# Replacements in a nanobody directed at an actinomycete SCP orthologue domain

The nanobody covered a surface of helices and loops on a bacterial SCP orthologue domain-containing protein from Actinomycetes. This surface mixed nonpolar side chains with acidic residues and exposed backbone, and all three CDR loops reached it. Every structure and outcome described here was computed, not measured.

Target sequence: MAGKQISQSDGQAAMADLSEQLPTAVRYLLQQIEKNHRGGTVELRVPPFGAVQCIEGMNHRRGTPPNVVELSPEAFIALCSGDMTFDEARTKPGCHFSGEKTGELARVFPFKS

Starting binder: QVQLVESGGGVVQPGRSLRLSCAASGFTVGTSIMGWYRQAPGKQRELVASIFGVISVINYADSVKGRFTISRDNSKNTMYLQMNSLKPEDTAVYYCAKLYVANSRVKHYWGQGTQVTVSS

This is the structural model for those sequences.
């Protein structure tokens, strides 16, 4: 796979060819969320494809509980498209929410290009 | 319970237009990942156009850019493909599809297809 930066043309191609390029599509969507919602308040993880820091605020300080949201690829793609709400994701298998500020992640969904 | 029903195919002369419809039930078109595909005789099914999610991130195959337009009418839960300037090489069975992810893999619900024939 390419390095950390995925071009818009490669990312959009992967979104159009999900059956062949799911890892690239997930990584591109994560990249765009990070760019559009820069910050260190929440770590968003979509194993095994990737993770980003997002949401305005200071990075996690050592000695305080981190804010982590882990999503299955199924839930992440559905949240990005708008097919699933953030509240629905809280109850899905493979989705885990830890920390007091994880609810702030709701505003990054659905994906806004 | 997910169903997709294509319509609007037919036989047309080169340079003419057709509009395909995909009536959907069992899910919401406006928030889905959907696409139009086509399969010509002896060829693999290929992506023609896709639309991703509520914000409508749209992509087209190079061979149809500028001629085909994907759209949706959310009040009718229906997706469309406007096909202008049709060429003989556009002859195919056209399918609509809903994409989803299960077990870390992409899956499709397919319609039964509608035939488009462009002949002089």
């Amino acid at each position: 796979m390419a390095g950390k930066q995925i071009s818009q043309s490669d990312g959009q191609a992967a979104m159009a060819d999900l059956s062949e390029q799911l890892p690239t599509a997930v990584r591109y969507l994560l990249q765009q969320i990070e760019k559009n919602h820069r910050g260190g308040t929440v770590e968003l993880r979509v194993p095994p494809f990737g993770a980003v820091q997002c949401i305005e605020g200071m990075n996690h300080r050592r000695g305080t509980p981190p804010n982590v949201v882990e999503l299955s690829p199924e839930a992440f793609i559905a949240l990005c498209s708008g097919d699933m709400t953030f509240d629905e994701a809280r109850t899905k298998p493979g989705c885990h929410f830890s920390g007091e500020k994880t609810g702030e992640l709701a505003r990054v969904f659905p994906f806004k290009s | 319970q997910v169903q997709l029903v294509e319509s609007g195919g037919g036989v047309v002369q080169p340079g003419r237009s057709l509009r395909l419809s995909c009536a959907a039930s069992g899910f919401t078109v406006g928030t889905s990942i959907m696409g139009w595909y086509r399969q010509a005789p002896g060829k693999q099914r290929e992506l023609v156009a896709s639309i991703f999610g509520v914000i409508s991130v749209i992509n087209y195959a190079d061979s149809v850019k500028g001629r085909f337009t994907i759209s949706r009418d959310n009040s009718k839960n229906t997706m469309y493909l406007q096909m202008n300037s049709l060429k003989p090489e556009d002859t195919a069975v056209y399918y609509c599809a809903k994409l989803y992810v299960a077990n870390s893999r992409v899956k499709h619900y397919w319609g039964q297809g509608t035939q488009v024939t462009v002949s002089s």

Residues are numbered sequentially along each chain, without an antibody scheme. All replacements were made in the binder, each on the running best.

Trial 1. Val57 to Leu raised computed binding and gave a new running best. This CDR2 side chain stayed against target Met15 and exchanged Phe111 for Gln12, while binder Ile33 and Leu99 lost contact with target Leu18. The longer leucine may have fitted better beside the methionine, though the contacts offered no clear explanation.

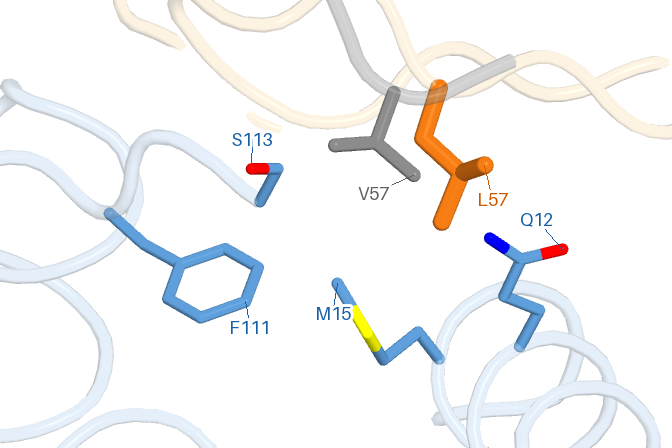
Val57 to Leu, with the old side chain gray, the new one orange, and target Gln12, Met15, Phe111 and Ser113 blue. Throughout, dashed lines are the polar contacts of just the one model drawn; some don't hold up in repeat predictions, and the text doesn't count them.

Trial 2. Thr31 to Leu lowered predicted affinity and was not kept. In CDR1, threonine had hydrogen-bonded to target Asp83. Leucine still met target Ser81 and Gly82 but bonded to Asp83 only backbone to backbone, suggesting that a hydroxyl suited this acidic loop better.

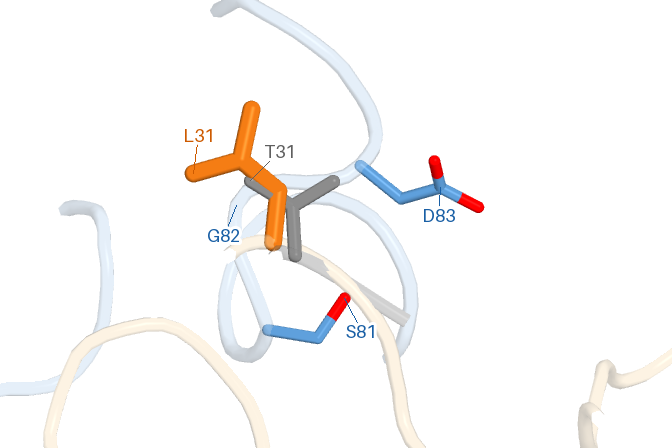
Thr31 to Leu beside target Ser81, Gly82 and Asp83.

Trial 3. Leu57 to Ile with Ser104 to Glu left computed binding about level, and neither was kept. Ile57 traded target Gln12 and Met15 for Phe111. In CDR3, Glu104 reached target Pro48, whereas serine had only grazed Leu22 and Pro73. The effects may have been small or have cancelled.

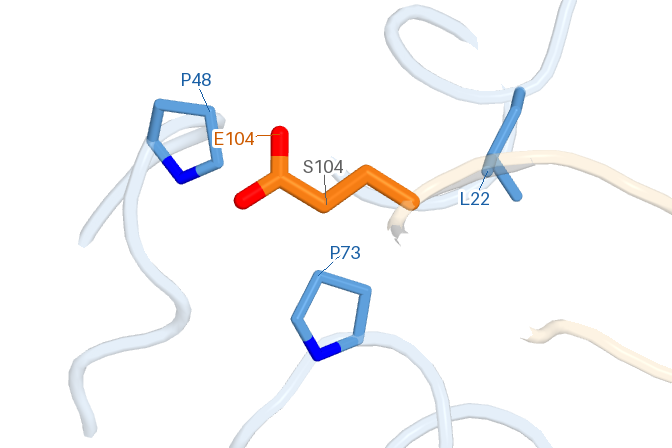
Ser104 to Glu with target Leu22, Pro48 and Pro73.

Trial 4. Thr31 to Gln with Ser32 to His came out far behind in the prediction. His32 lay against target Asp83 and hydrogen-bonded to it, but Gln31 lost target Ser81 and Gly82, and the salt bridge from binder Lys98 to Asp83 disappeared. The bulkier pair may have displaced a more valuable partner for that aspartate.

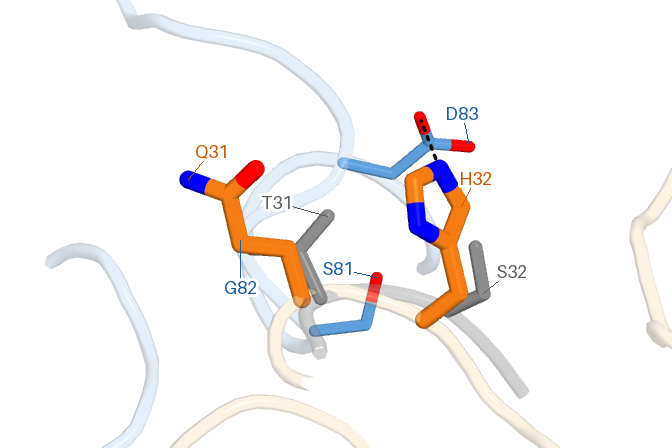
Thr31 to Gln and Ser32 to His beside target Ser81, Gly82 and Asp83.

Trial 5. Phe52 to Leu made a far poorer predicted binder. The CDR2 ring had spanned target Met15, Cys80 and Ser81, while leucine reached only Met15. A broad, flat side chain was probably needed to bridge these two helices.

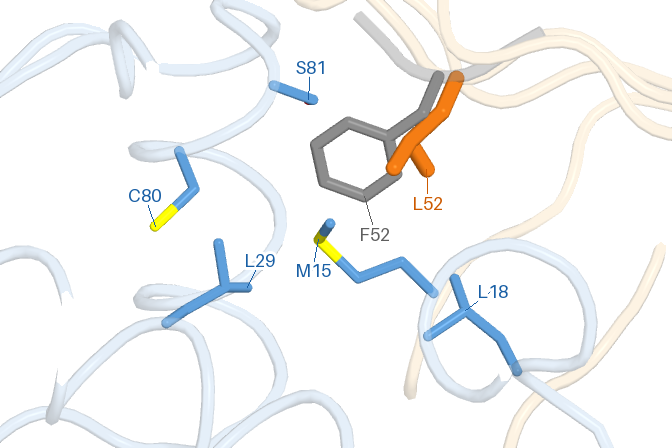
Phe52 to Leu among target Met15, Leu18, Leu29, Cys80 and Ser81.

Trial 6. Ile58 to Thr had a roughly neutral predicted effect, and the running best stood. Neither residue made lasting contact with the target, which probably explained why this CDR2 position accepted a polar side chain.

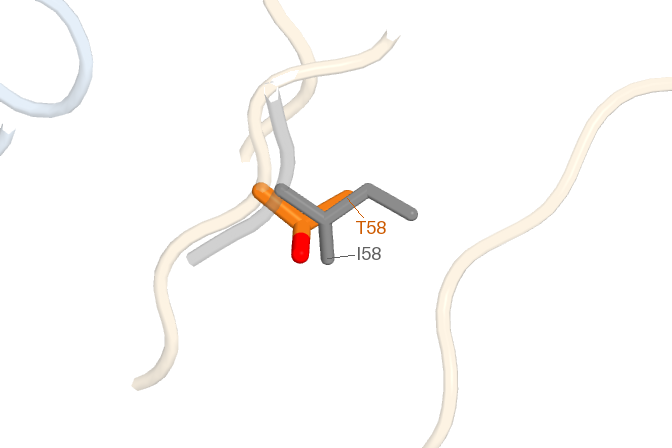
Ile58 to Thr, with no target residue near enough to draw.

Trial 7. With Thr28 to Tyr, computed binding went down. This CDR1 threonine had only brushed target Asp83, and tyrosine found no stable partner. The salt bridge between binder Lys98 and target Asp83 was lost, so the cost may have been indirect.

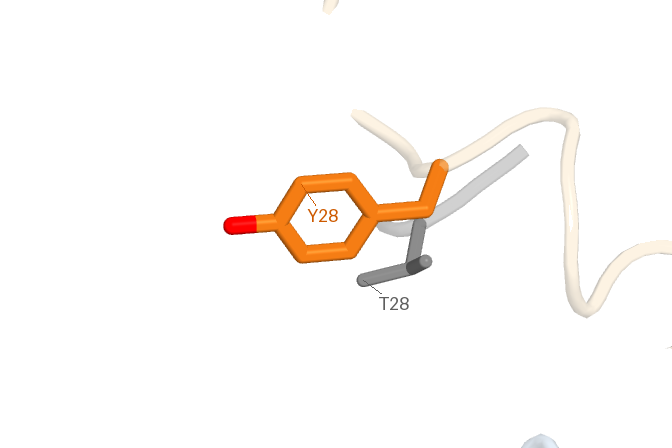
Thr28 to Tyr, with no target residue in drawing range.

Trial 8. Asn59 to Ile with Val101 to Tyr had a strongly negative predicted effect. Asn59 in CDR2 had rested on target Ala16, and Val101 in CDR3 on target Leu22, Pro73, Glu74 and Ile77. The variant could not be placed reliably on the target, and neither replacement could be blamed individually.

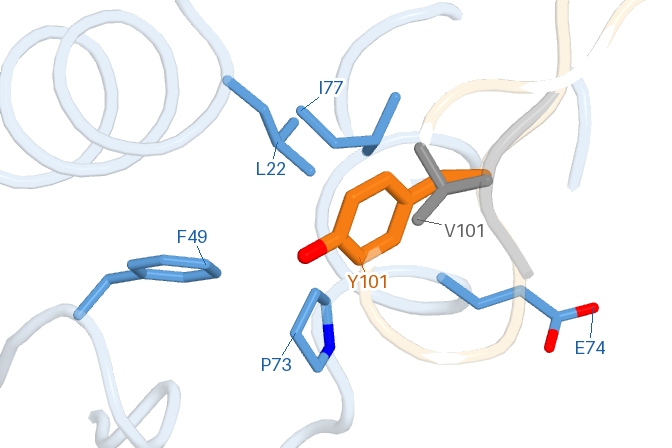
Val101 to Tyr, laid onto the earlier design's pose, with target Leu22, Phe49, Pro73, Glu74 and Ile77.

Trial 9. Phe52 to Ile with Val101 to Leu gave much lower predicted affinity. The modelled complex was too uncertain for new contacts to be read. Given trial 5, removing the ring from target Met15, Cys80 and Ser81 was a plausible cause, but the role of Leu101 remained unknown.

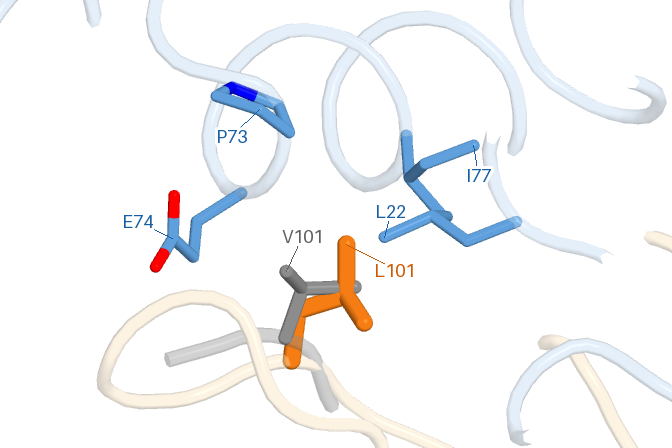
Val101 to Leu with target Leu22, Pro73, Glu74 and Ile77.

Trial 10. Val54 to Ser with Ile55 to Leu came out behind in the prediction. In CDR2, Ser54 kept the backbone hydrogen bond to target Ser81 but lost valine's contact with Pro110. Leu55 retained target Phe111 and Lys112 and added Ser113. Losing nonpolar contact with the proline may have outweighed that addition, though the replacements were not separated.

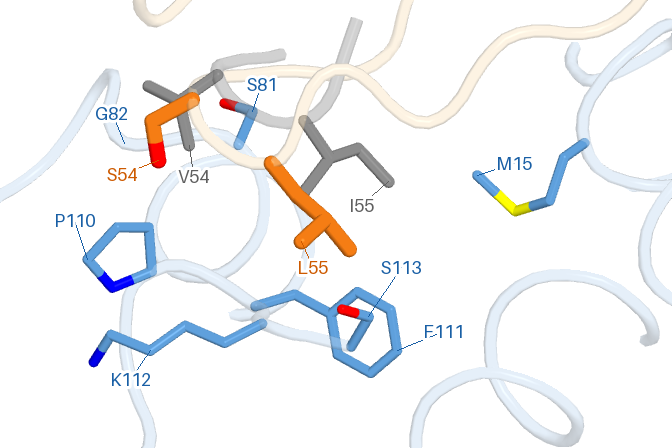
Val54 to Ser and Ile55 to Leu near target Ser81, Pro110, Phe111, Lys112 and Ser113.

Trial 11. Ser32 to Gly with Ile55 to Ser made a better predicted binder, and both were carried forward. Ser32 had scarcely met target Asp83, whereas Gly32 formed a backbone hydrogen bond with target Ser81 as binder Thr31 and Val54 lost theirs. Ser55 exchanged packing against target Phe111 and Lys112 for a hydrogen bond to the Phe111 backbone. Glycine's flexibility, serine's hydroxyl or both may have suited the exposed main chain.

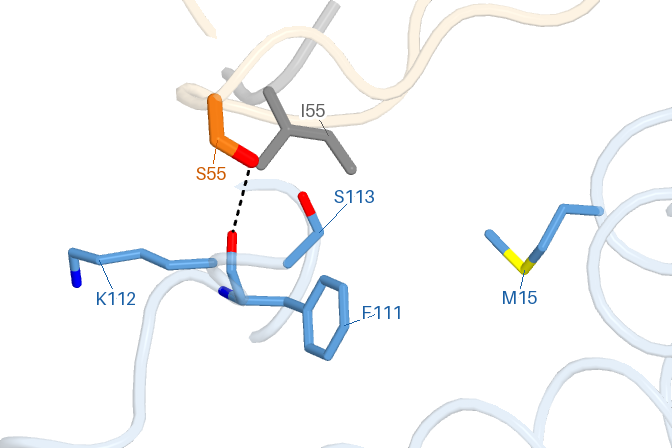
Ile55 to Ser with target Met15, Phe111, Lys112 and Ser113.

Trial 12. After Ser55 to Ile with Val101 to Ala, predicted affinity was lower. The restored isoleucine touched target Lys112 but gave up the bond to Phe111. Ala101 kept target Glu74 and Ile77 but fell short of Leu22. Either loss could have accounted for the decline.

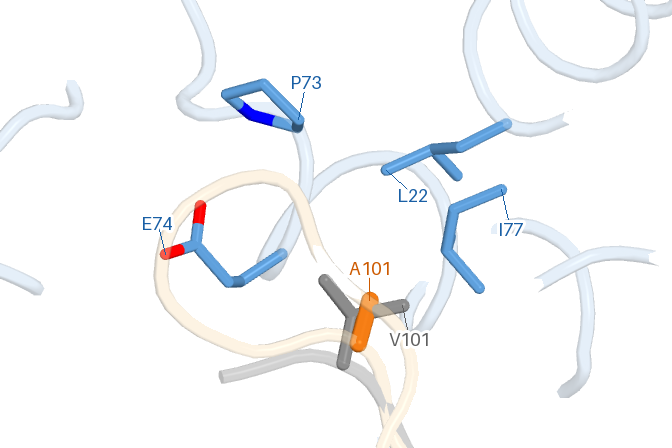
Val101 to Ala with target Leu22, Pro73, Glu74 and Ile77.

Trial 13. Phe52 to Val with Ser104 to His sent computed binding sharply down. Valine held target Met15 but lost Leu29, Cys80 and Ser81. His104 gained contact with target Pro73 and a further hydrogen bond to Glu74. As in trial 5, the missing ring seemed the likely cause.

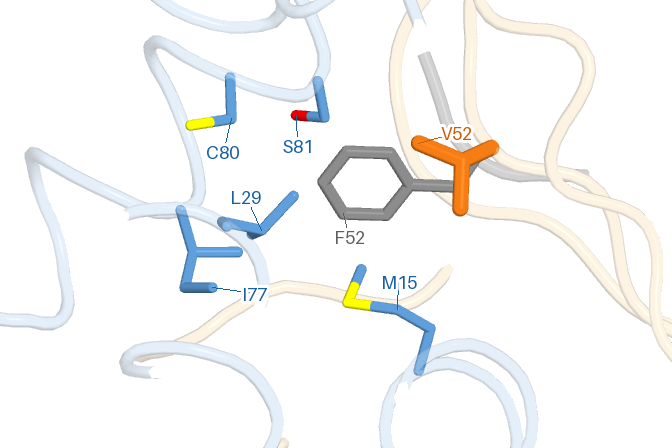
Phe52 to Val among target Met15, Leu29, Ile77, Cys80 and Ser81.

Trial 14. Lys98 to Ile with Leu99 to Tyr produced a much poorer predicted binder. No dependable arrangement of the complex emerged. Isoleucine could not supply lysine's salt bridge to target Asp83, while tyrosine added bulk where leucine had only skimmed target Leu18. Either CDR3 change might have been responsible.

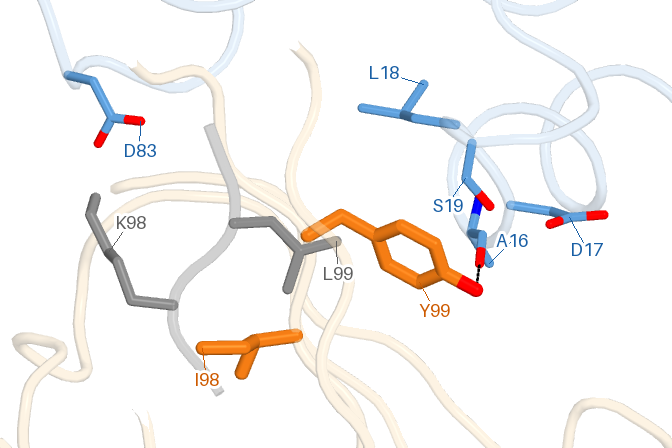
Lys98 to Ile and Leu99 to Tyr near target Leu18, Ser19 and Asp83.

Trial 15. For Ile33 to Val with Asn103 to Phe, the predicted effect was negative. In CDR1, the shorter Val33 kept target Leu18 but lost Ser81. In CDR3, Phe103 preserved the backbone hydrogen bond to target Glu74 and added nothing. Looser packing or an unpartnered nonpolar ring could have been the cost.

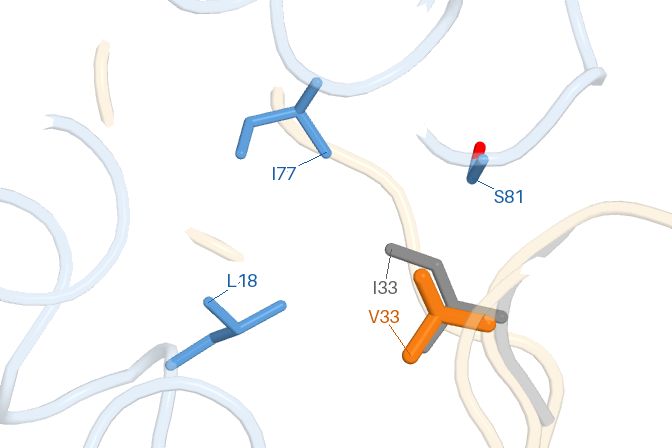
Ile33 to Val with target Leu18, Ile77 and Ser81.

Trial 16. Ile33 to Asn with Arg105 to Thr lowered computed binding. Asn33 only grazed target Leu18 and Ser81, where isoleucine had sat closely, and backbone bonding to Ser81 shifted from binder Gly32 back to Thr31 and Val54. Position 105 hardly touched target Leu22 in either form. The contacts pointed to position 33, although the lost charge at 105 could also have mattered.

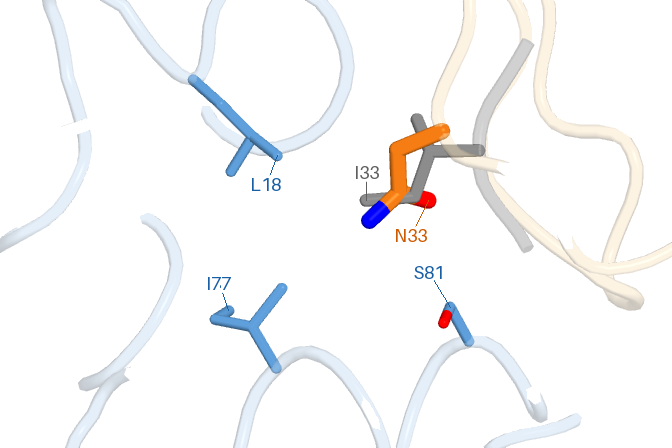
Ile33 to Asn with target Leu18, Ile77 and Ser81.

Trial 17. Val101 to Tyr with Ala102 to Val came out ahead in the prediction and became the running best. Tyrosine kept target Leu22, Glu74 and Ile77 and added Leu18 and Pro73, while position 102 stayed at the fringe of Glu74. Binder Leu57, Tyr100 and Ser104 gained contacts, and Thr31, Ile33 and Leu47 lost some. The ring plausibly covered this largely nonpolar patch better, though it was never tested alone. Its different outcome in trial 8 may have reflected Ile59 or the absence of the later replacements.

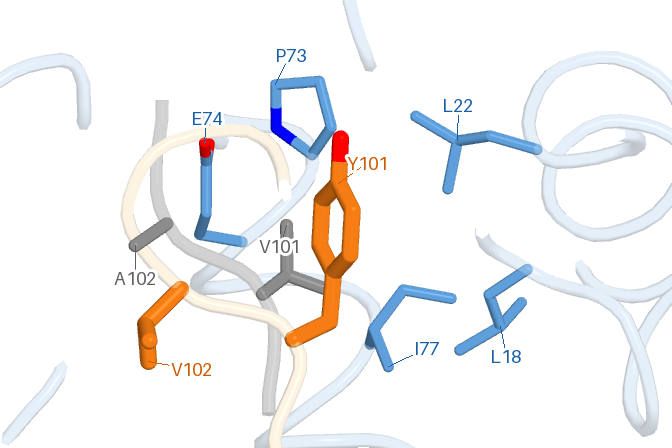
Val101 to Tyr and Ala102 to Val with target Leu18, Leu22, Pro73, Glu74 and Ile77.

Trial 18. Leu57 to Phe with Leu99 to Ile left predicted affinity about the same, and neither was adopted. Phe57 added target Gln12, Tyr28 and Leu29 to Met15 and Phe111, and position 99 remained marginal. Binder Phe52 lost target Leu29, so the new ring may partly have taken over surface already covered.

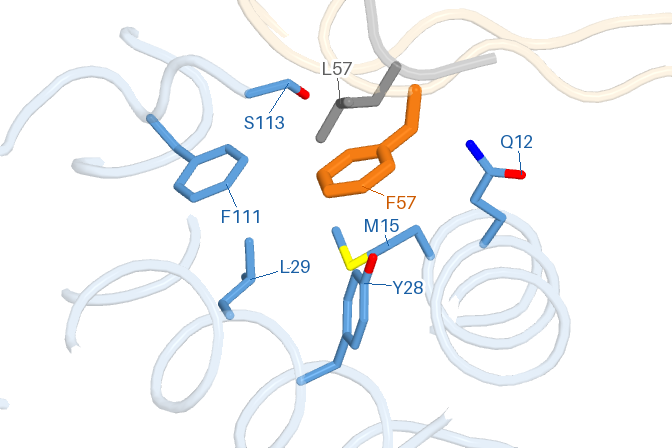
Leu57 to Phe among target Gln12, Met15, Tyr28, Leu29 and Phe111.

Trial 19. Leu57 to His came out roughly even in the prediction and was not retained. Histidine kept target Met15 and Phe111, reached Ser113 and hydrogen-bonded to the Lys112 backbone, while binder Phe52 again lost target Leu29. That loss, or the cost of burying a polar ring, may have offset the gains.

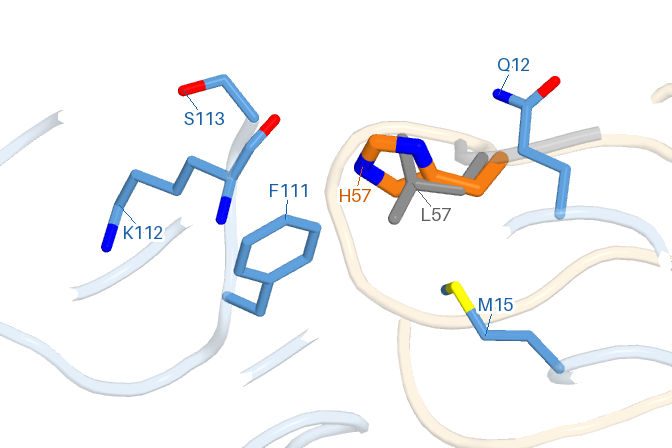
Leu57 to His with target Met15, Phe111, Lys112 and Ser113.

The best design overall was that of trial 17, which differed from the start by Gly32, Ser55, Leu57, Tyr101 and Val102. It was a far better predicted binder than the start, with a confidently modelled interface.

Final binder: QVQLVESGGGVVQPGRSLRLSCAASGFTVGTGIMGWYRQAPGKQRELVASIFGVSSLINYADSVKGRFTISRDNSKNTMYLQMNSLKPEDTAVYYCAKLYYVNSRVKHYWGQGTQVTVSS

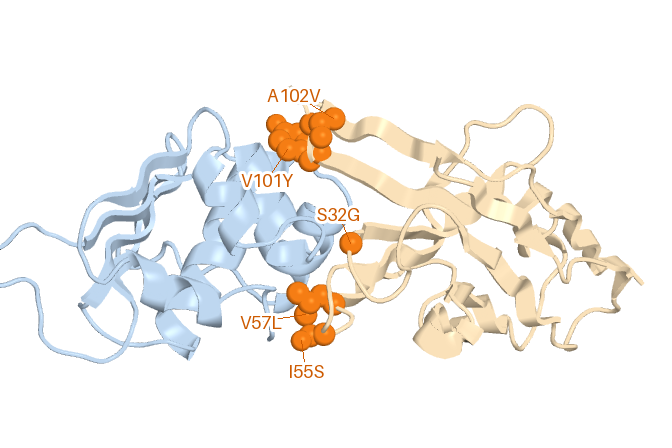
The final complex, with the target pale blue, the binder pale orange and the side chains that differ from the start as orange spheres.

The predictions favored an interface built around two aromatic binder residues: Phe52 across target Met15, Leu29, Cys80 and Ser81, and Tyr101, introduced with Val102, across target Leu18, Leu22, Pro73, Glu74 and Ile77. The favored design also paired the positive charge of Lys98 with target Asp83, and set Val54 on target Pro110, Asn59 on target Gln12 and Ala16, and Val106 on target Leu18 and Ser19. Small residues at binder positions 32 and 55 were favored as a pair. At 57, leucine outperformed valine, and rings brought no evident further gain.

The clearest thing to avoid was an aliphatic residue at binder position 52, since every such variant fell far behind in the prediction. Bulky residues at 28 or 31 were also disfavored. On the less certain evidence of paired replacements, the predictions favored keeping lysine at 98, asparagine at 59, isoleucine at 33, a nonpolar side chain at 54 and a residue larger than alanine at 101.